Q: A tryptophan sits on a strand at this site on a DUF2591 domain-containing protein from Pseudomonadaceae. The binder is a nanobody, numbered sequentially rather than by an antibody scheme.

Target: MAMVEVQVGSLIDAALDWVMATIEELPIRHDPMAFGRTANGGYWVWHDELHGVKCKIGPGYTGPRATLTYSPSTNWSQLGPLILKYPIVLGNHESGLGDGNFWGSAHCGRSDTTYQTSHGVMVAACRAIIAFVRGPMVSVPAELICSSRSAEVAIAGGNADE

Starting nanobody: QVQLVESGGGLVQPGGSLRLSCAASGSTGNLIPMGWYRQAPGKQRELVAHIFSAGDTDYADSVKGRFTISRDNAKNTVYLQMNSLKPEDTAVYYCNEEGYKYDKSRGVFVELDPSWGQGTQVTVSS

Co-folded model of the target and the binder:
């Protein structure tokens, strides 16, 4: 399991949710695809006390085969209880672009870092909590950094032409 | 106190391109979003693009796919690449900090007090 050190401000999607799961001391299991239990691989929260119910770490999707997920950065019902556990201040700001969208800000406790992002208040909140608990740099599985990047990173492949 | 100077405007034909620059003297701060604004004659100033410290961006619908905001931290400079320019893009363009400062002593976010430069004129004329 290869780990990379990244700035908390760059965390998104599965990488962000994974760090939240570690802070919450959830029972994380890795499926390296060769494990044989799921076709998708990745990191999972495994609830032994619930007869092995498992939640894939990262954002989910809506559909007939939707997977249960652990995704506090995109799921308010999972983030809400976390907000009550930490000394966090949140801002939800109109974009100023007339598009009905918002950007988010968050600051947790006496940390030195405020997070402001177009990804919204839930992403900002998770980043602020992580920085409060772990500081502004964290180690994450390298697998999650590639999957957390925008699709443009995969399309850009060699950086050169896009 | 950050000072922001816009440049790169000019006269171009429809379909042309320009690249605007916003040079900062002082700290732009990794936590402070930056924006490009424009003001056409007789209109109110409007935001056209944001860039946040981690490089994430947002755009007004009227410029999506044509304009790209970017940042070069080594030069303390924010750019606006404008492609496929249209006559309705004619305006004075300004950059500014856009965001909030966290006031630790009060435990609240405080809106930044914007200070506008002279801007740079962009004219798109057939």
């Amino acid at each position: 399991m290869a780990m990379v050190e990244v700035q908390v401000g760059s965390l998104i999607d599965a990488a962000l949710d994974w760090v939240m799961a570690t802070i919450e001391e959830l029972p994380i299991r890795h499926d390296p695809m060769a494990f044989g239990r799921t076709a998708n691989g990745g990191y999972w929260v495994w609830h032994d006390e619930l007869h092995g119910v498992k939640c894939k770490i990262g954002p989910g999707y809506t559909g007939p085969r939707a997977t249960l997920t652990y995704s506090p950065s995109t799921n308010w019902s999972q983030l809400g209880p976390l907000i009550l556990k930490y000394p966090i201040v949140l801002g939800n700001h109109e974009s100023g672009l007339g598009d009905g969208n918002f950007w988010g800000s968050a600051h947790c406790g006496r940390s030195d870092t405020t997070y402001q992002t177009s990804h919204g208040v839930m992403v900002a909140a998770c980043r602020a909590i992580i920085a409060f608990v772990r500081g502004p740099m964290v180690s994450v599985p390298a697998e999650l950094i590639c999957s957390s990047r925008s699709a443009e990173v995969a399309i850009a492949g060699g950086n050169a032409d896009e | 106190q950050v000072q922001l100077v816009e440049s790169g405007g000019g006269l171009v034909q429809p379909g042309g391109s320009l690249r605007l620059s916003c040079a900062a003297s002082g700290s732009t701060g990794n936590l402070i979003p930056m924006g490009w604004y424009r003001q056409a004659p007789g209109k109110q100033r409007e935001l056209v693009a944001h860039i946040f410290s981690a490089g994430d961006t947002d755009y007004a619908d009227s410029v999506k796919g044509r304009f790209t905001i970017s940042r070069d931290n080594a030069k303390n400079t924010v750019y606006l690449q404008m492609n496929s320019l249209k006559p309705e893009d004619t305006a004075v363009y300004y950059c500014n900090e856009e965001g909030y400062k966290y006031d630790k002593s009060r435990g609240v976010f405080v809106e930044l007090d914007p200070s506008w430069g002279q801007g740079t004129q962009v004219t798109v004329s057939s």

How do they meet?

A: The binder's F52 rests against that tryptophan, W103, while its D56 hydrogen-bonds nearby and its CDR3 loop reaches across neighbouring strands and loops. However plausible, every structure and binding effect here is computed, not measured. Each mutant is built on and compared with the incumbent, the best design so far.

Q: What does Y100W do in CDR3?

A: Computed binding is about level, so the starting design stays. The tyrosine touches the target's H93; tryptophan also hydrogen-bonds to it, meets W103 and bonds through its backbone to Q116. Extra contacts need not bring a gain.

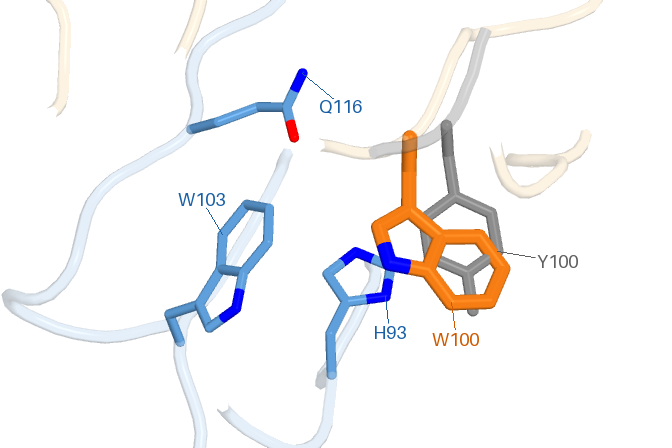
Y100W beside target H93, W103 and Q116, with the old side chain gray, the new one orange and target residues blue. Here and below, any dashes link polar atoms that lie close in one sampled model; the text goes by what most predictions agree on, which may be fewer bonds.

Q: And D56E in CDR2 with Y102T in CDR3?

A: The pair is predicted to impair binding severely. Aspartate hydrogen-bonds to the target's T117 and S118 and touches H119. The longer glutamate loses H119 and the bond to the S118 side chain, while threonine gives up the tyrosine's hold on target V89 and H107. The pose also shifts, and neither substitution can be blamed separately.

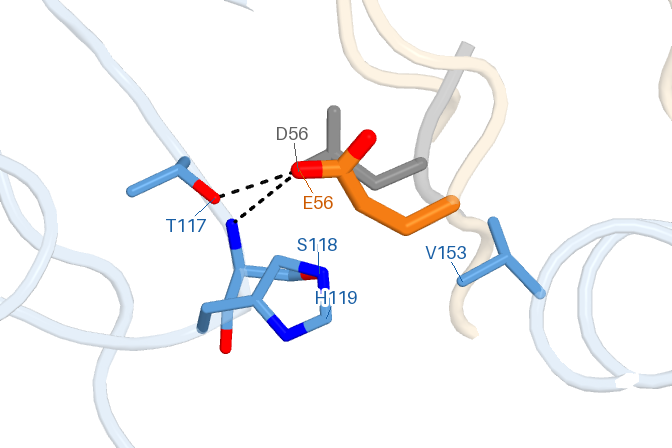
D56E with target T117, S118, H119 and V153.

Q: What about Y102F?

A: Expected affinity is essentially unchanged. Phenylalanine lies against the target's V89 and H107 just as tyrosine does, suggesting that the hydroxyl is dispensable.

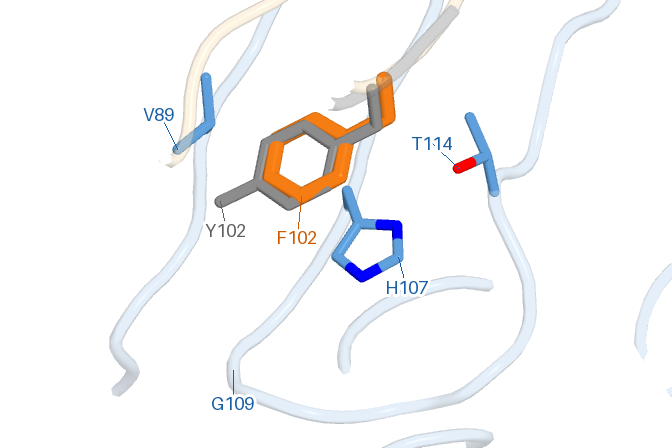
Y102F near target V89, H107 and T114.

Q: How does F52Y in CDR2 fare alongside Y100K?

A: Computed binding goes down. Tyrosine keeps the phenylalanine's target partners, W103, Q116, T117 and S118. Lysine retains target H93, adding W103 and a backbone hydrogen bond to Q116. These contacts do not explain the decline.

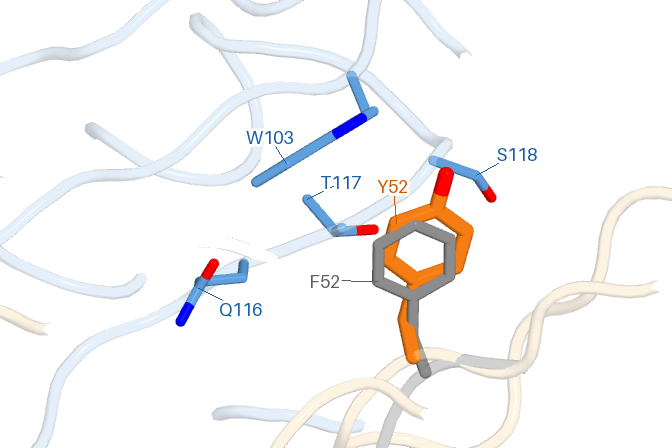
F52Y among target W103, Q116, T117 and S118.

Q: Suppose F52W is paired with F109G in CDR3?

A: That is expected to reduce affinity greatly, and no reliable pose emerges. Tryptophan may crowd the space by the target's W103, while glycine removes a ring that covers target V89, L90, S105, A106 and T114. Either could be responsible.

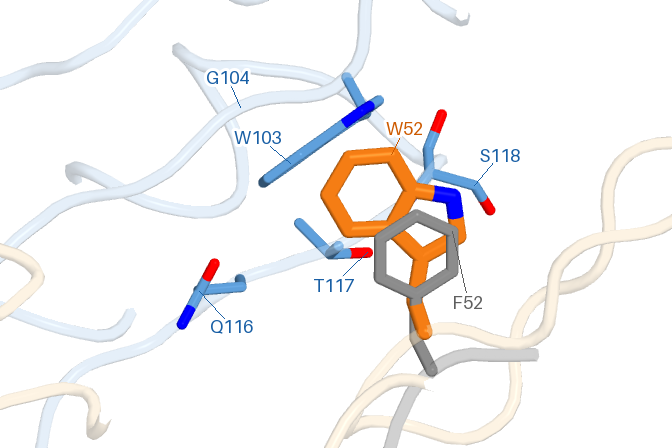
F52W laid onto the incumbent's pose, near target W103 and Q116 to S118.

Q: What happens with Y102E?

A: Computed binding goes down steeply, leaving the nanobody's placement uncertain. A charged carboxylate is probably a poor replacement for a ring lying against the target's greasy V89 and its H107.

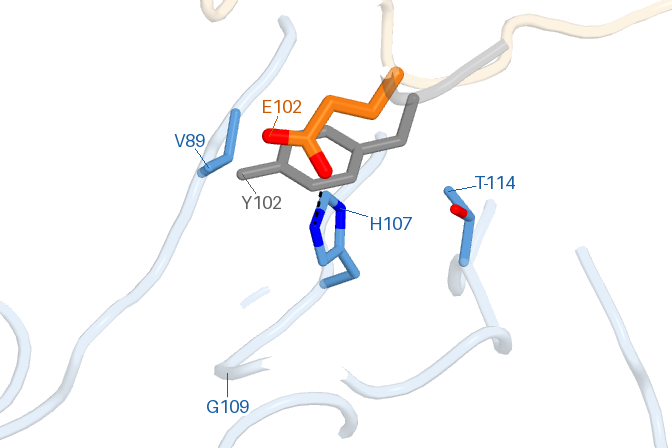
Y102E with target V89, H107 and T114.

Q: And F52T?

A: It is predicted to impair binding heavily, with no dependable docking arrangement. Small, branched threonine presumably cannot span the target surface from W103 to S118 as phenylalanine does.

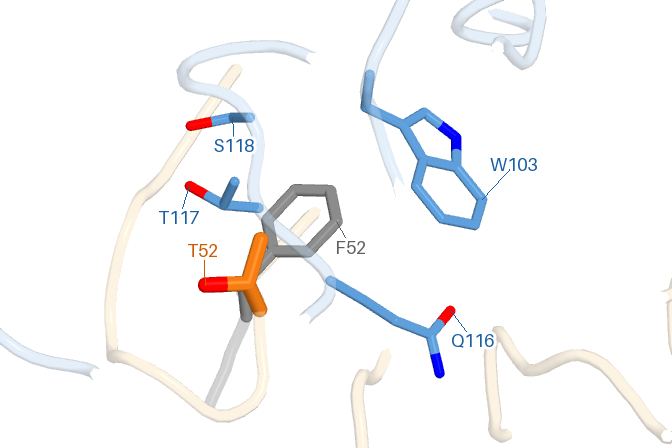
F52T overlaid on the incumbent's pose, beside target W103, Q116, T117 and S118.

Q: What of L31H in CDR1 together with F52Y?

A: A large drop in computed binding follows, and the pose is unresolved. The leucine's backbone hydrogen-bonds to the target's Q116, which the binder's F52 also touches. Both substitutions could disturb that spot, but their effects cannot be separated.

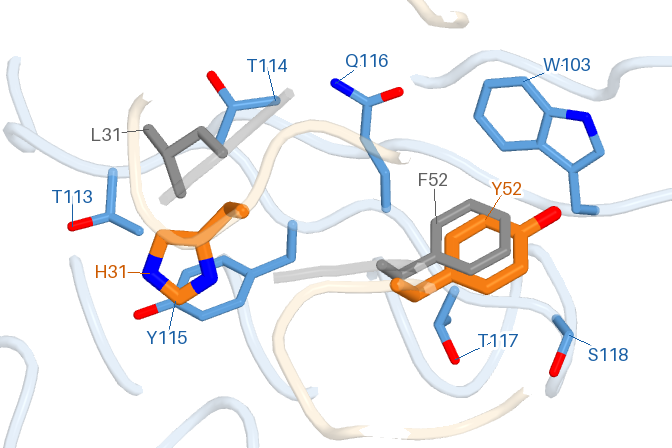
F52Y and L31H along target T113 to S118, with W103.

Q: How about Y59I in CDR2 with Y100L?

A: This mutant is predicted to improve binding and becomes the incumbent. Binder position 59 only grazes the target's L97, before and after. Leucine keeps target H93 and adds W103 and the backbone bond to Q116. The binder's H50 also reaches W103, while its P33 leaves Q116. Closer packing around the tryptophan may help, but Y100W reaches it without benefit, and neither substitution is tested alone.

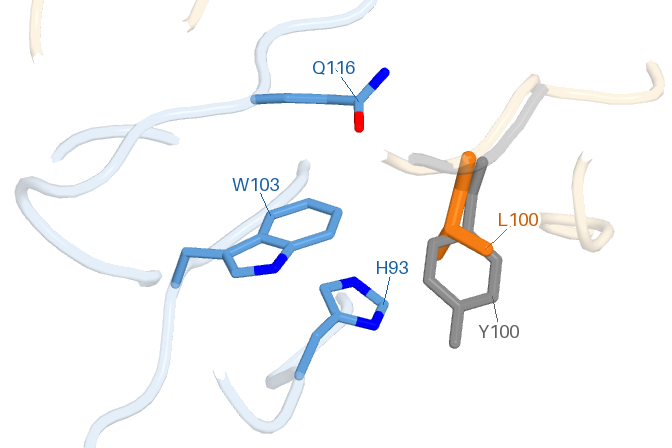
Y100L beside target H93, W103 and Q116.

Q: With those carried forward, what does Y102M do?

A: Computed binding goes down. In the incumbent, the tyrosine touches target T114 as well as V89 and H107; methionine keeps only V89 and H107. A flat ring seems to suit this patch better than a flexible chain, even a nonpolar one.

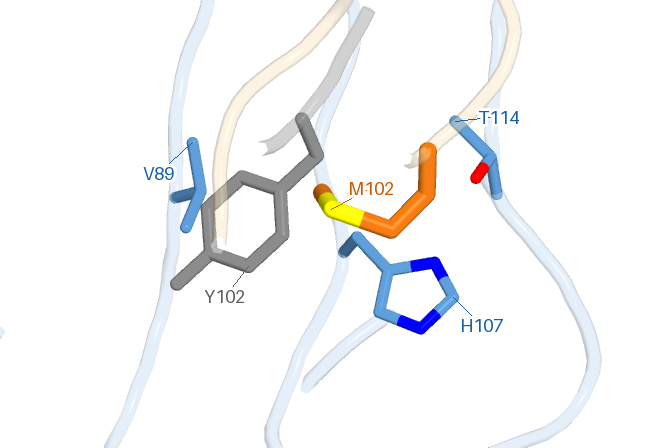
Y102M against target V89, H107 and T114.

Q: And D56T?

A: It is expected to reduce affinity sharply, and no trustworthy pose is found. Threonine's hydroxyl probably cannot reproduce the carboxylate's hydrogen bonds to the target's T117 and S118.

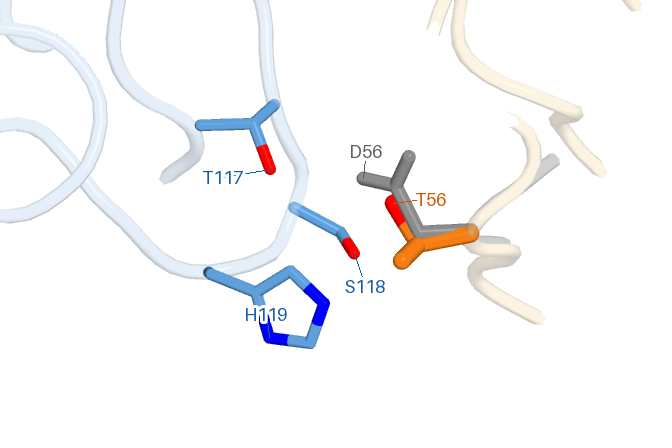
D56T placed on the incumbent's pose, by target T117, S118 and H119.

Q: What does G99F do in CDR3?

A: Predicted binding hardly moves, so the glycine stays. It only brushes the target's W103 and Q116, and the new ring finds no lasting partner. The binder's P33 regains Q116 and its E98 meets W103, to no net effect.

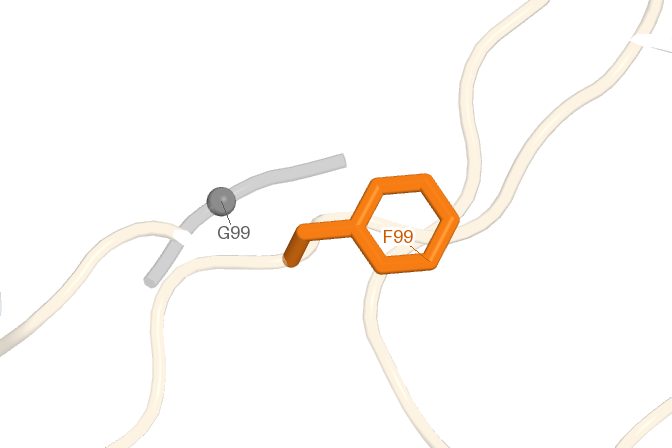
G99F, with the old binder laid onto the new pose and no target residue close enough to draw.

Q: What about F109N?

A: Computed binding holds roughly steady, and the incumbent stands. Asparagine trades the ring's broad coverage of the target for contact with T114, including a hydrogen bond, while the binder's Y102 loses target V89 and T114. The bond may compensate, or this packing may matter less than its extent suggests.

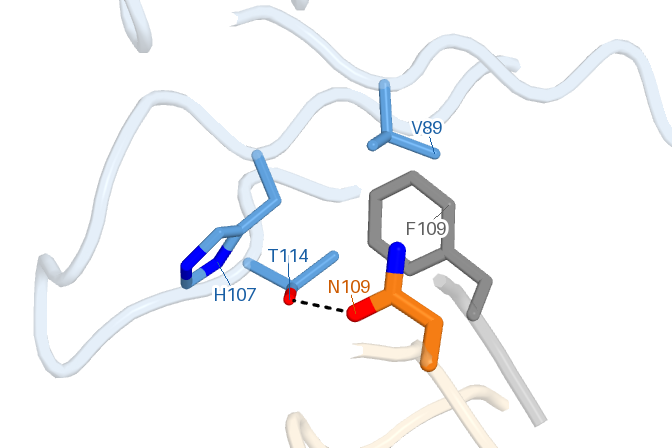
F109N near target V89, H107 and T114, with the old binder laid onto the new pose.

Q: And D56Y with T57Y, both in CDR2?

A: Together they are predicted to impair binding drastically, with no credible pose. The aspartate's hydrogen-bonding carboxylate is gone, and a second bulky ring replaces a threonine that merely skims the target's S118. Losing the aspartate could suffice, judging by D56T, though crowding may contribute.

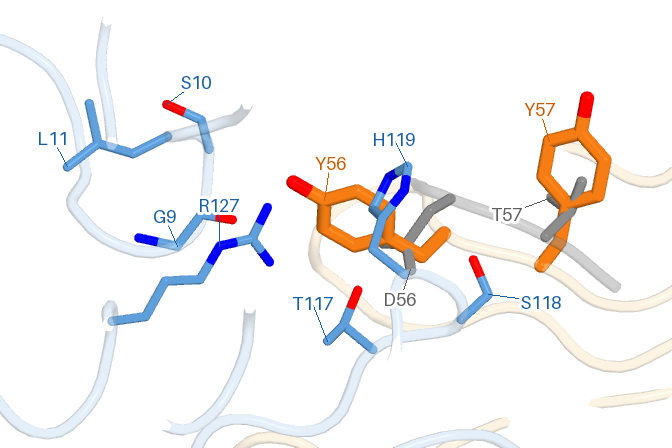
D56Y and T57Y superposed on the incumbent's pose, near target T117 to H119, G9 to L11 and R127.

Q: What does F52Y do by itself?

A: Computed binding goes down a long way. The ring keeps the same target partners, but the binder's L100 loses W103 and its Y102 loses T114, although its P33 regains Q116. The added hydroxyl may fit poorly and unsettle the packing, which would also be consistent with the earlier mutants carrying it.

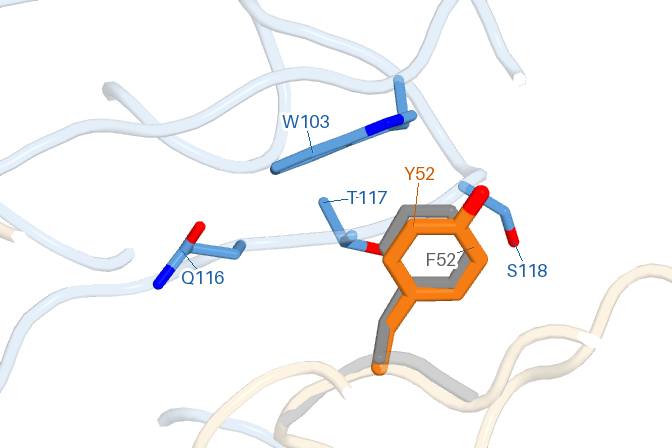
F52Y with target W103 and Q116 to S118, the old binder laid onto the new pose.

Q: And L100R?

A: It is expected to enhance affinity, making this mutant the incumbent. Like leucine, arginine touches the target's H93 and W103 and bonds through its backbone to Q116; the binder's D56 also settles against S118. Arginine's flat, charged tip can interact well with aromatic rings, but that is an inference, since its partners are unchanged.

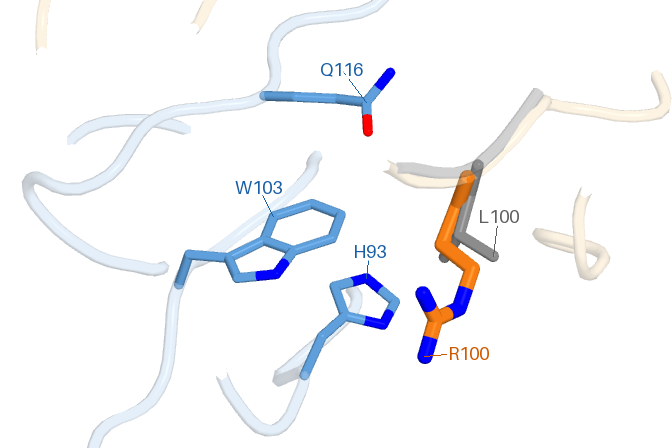
L100R beside target H93, W103 and Q116.

Q: Which design comes out best overall?

A: The one carrying Y59I and Y100R relative to the start. Its predicted binding is far stronger, and its interface is modelled with confidence.

Final nanobody: QVQLVESGGGLVQPGGSLRLSCAASGSTGNLIPMGWYRQAPGKQRELVAHIFSAGDTDIADSVKGRFTISRDNAKNTVYLQMNSLKPEDTAVYYCNEEGRKYDKSRGVFVELDPSWGQGTQVTVSS

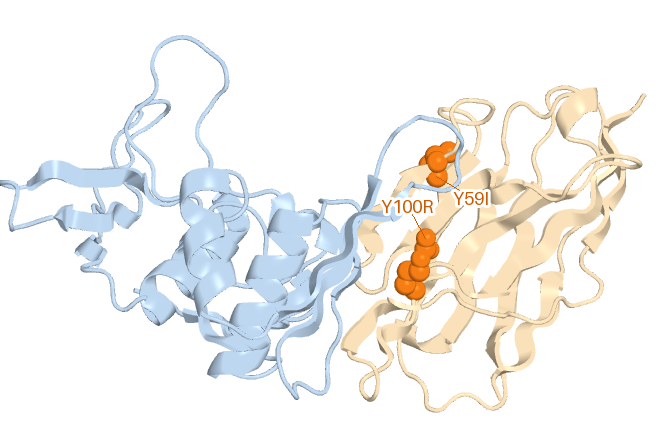
The whole final complex, target pale blue and binder pale orange, with side chains that differ from the start as orange spheres.

Q: So what does this target want from a binder?

A: The predictions favor phenylalanine at binder position 52, against the target's W103 and Q116 to S118, and aspartate at 56, hydrogen-bonding to target T117 and S118. They favor an aromatic ring, tyrosine or phenylalanine, at binder position 102, over target V89 and H107. Binder position 100 accepts varied side chains beside target H93 and W103, with arginine preferred in the design carrying I59.

The binder's K104 salt bridge to target D112 and its framework L47 contact with target G96 and L97 persist, but their importance is untested. Binder position 109 tolerates asparagine, and a ring at 99 adds nothing. The predictions argue against threonine or even one extra hydroxyl at binder position 52, against replacing the aspartate at 56, and against an acidic or flexible chain at 102.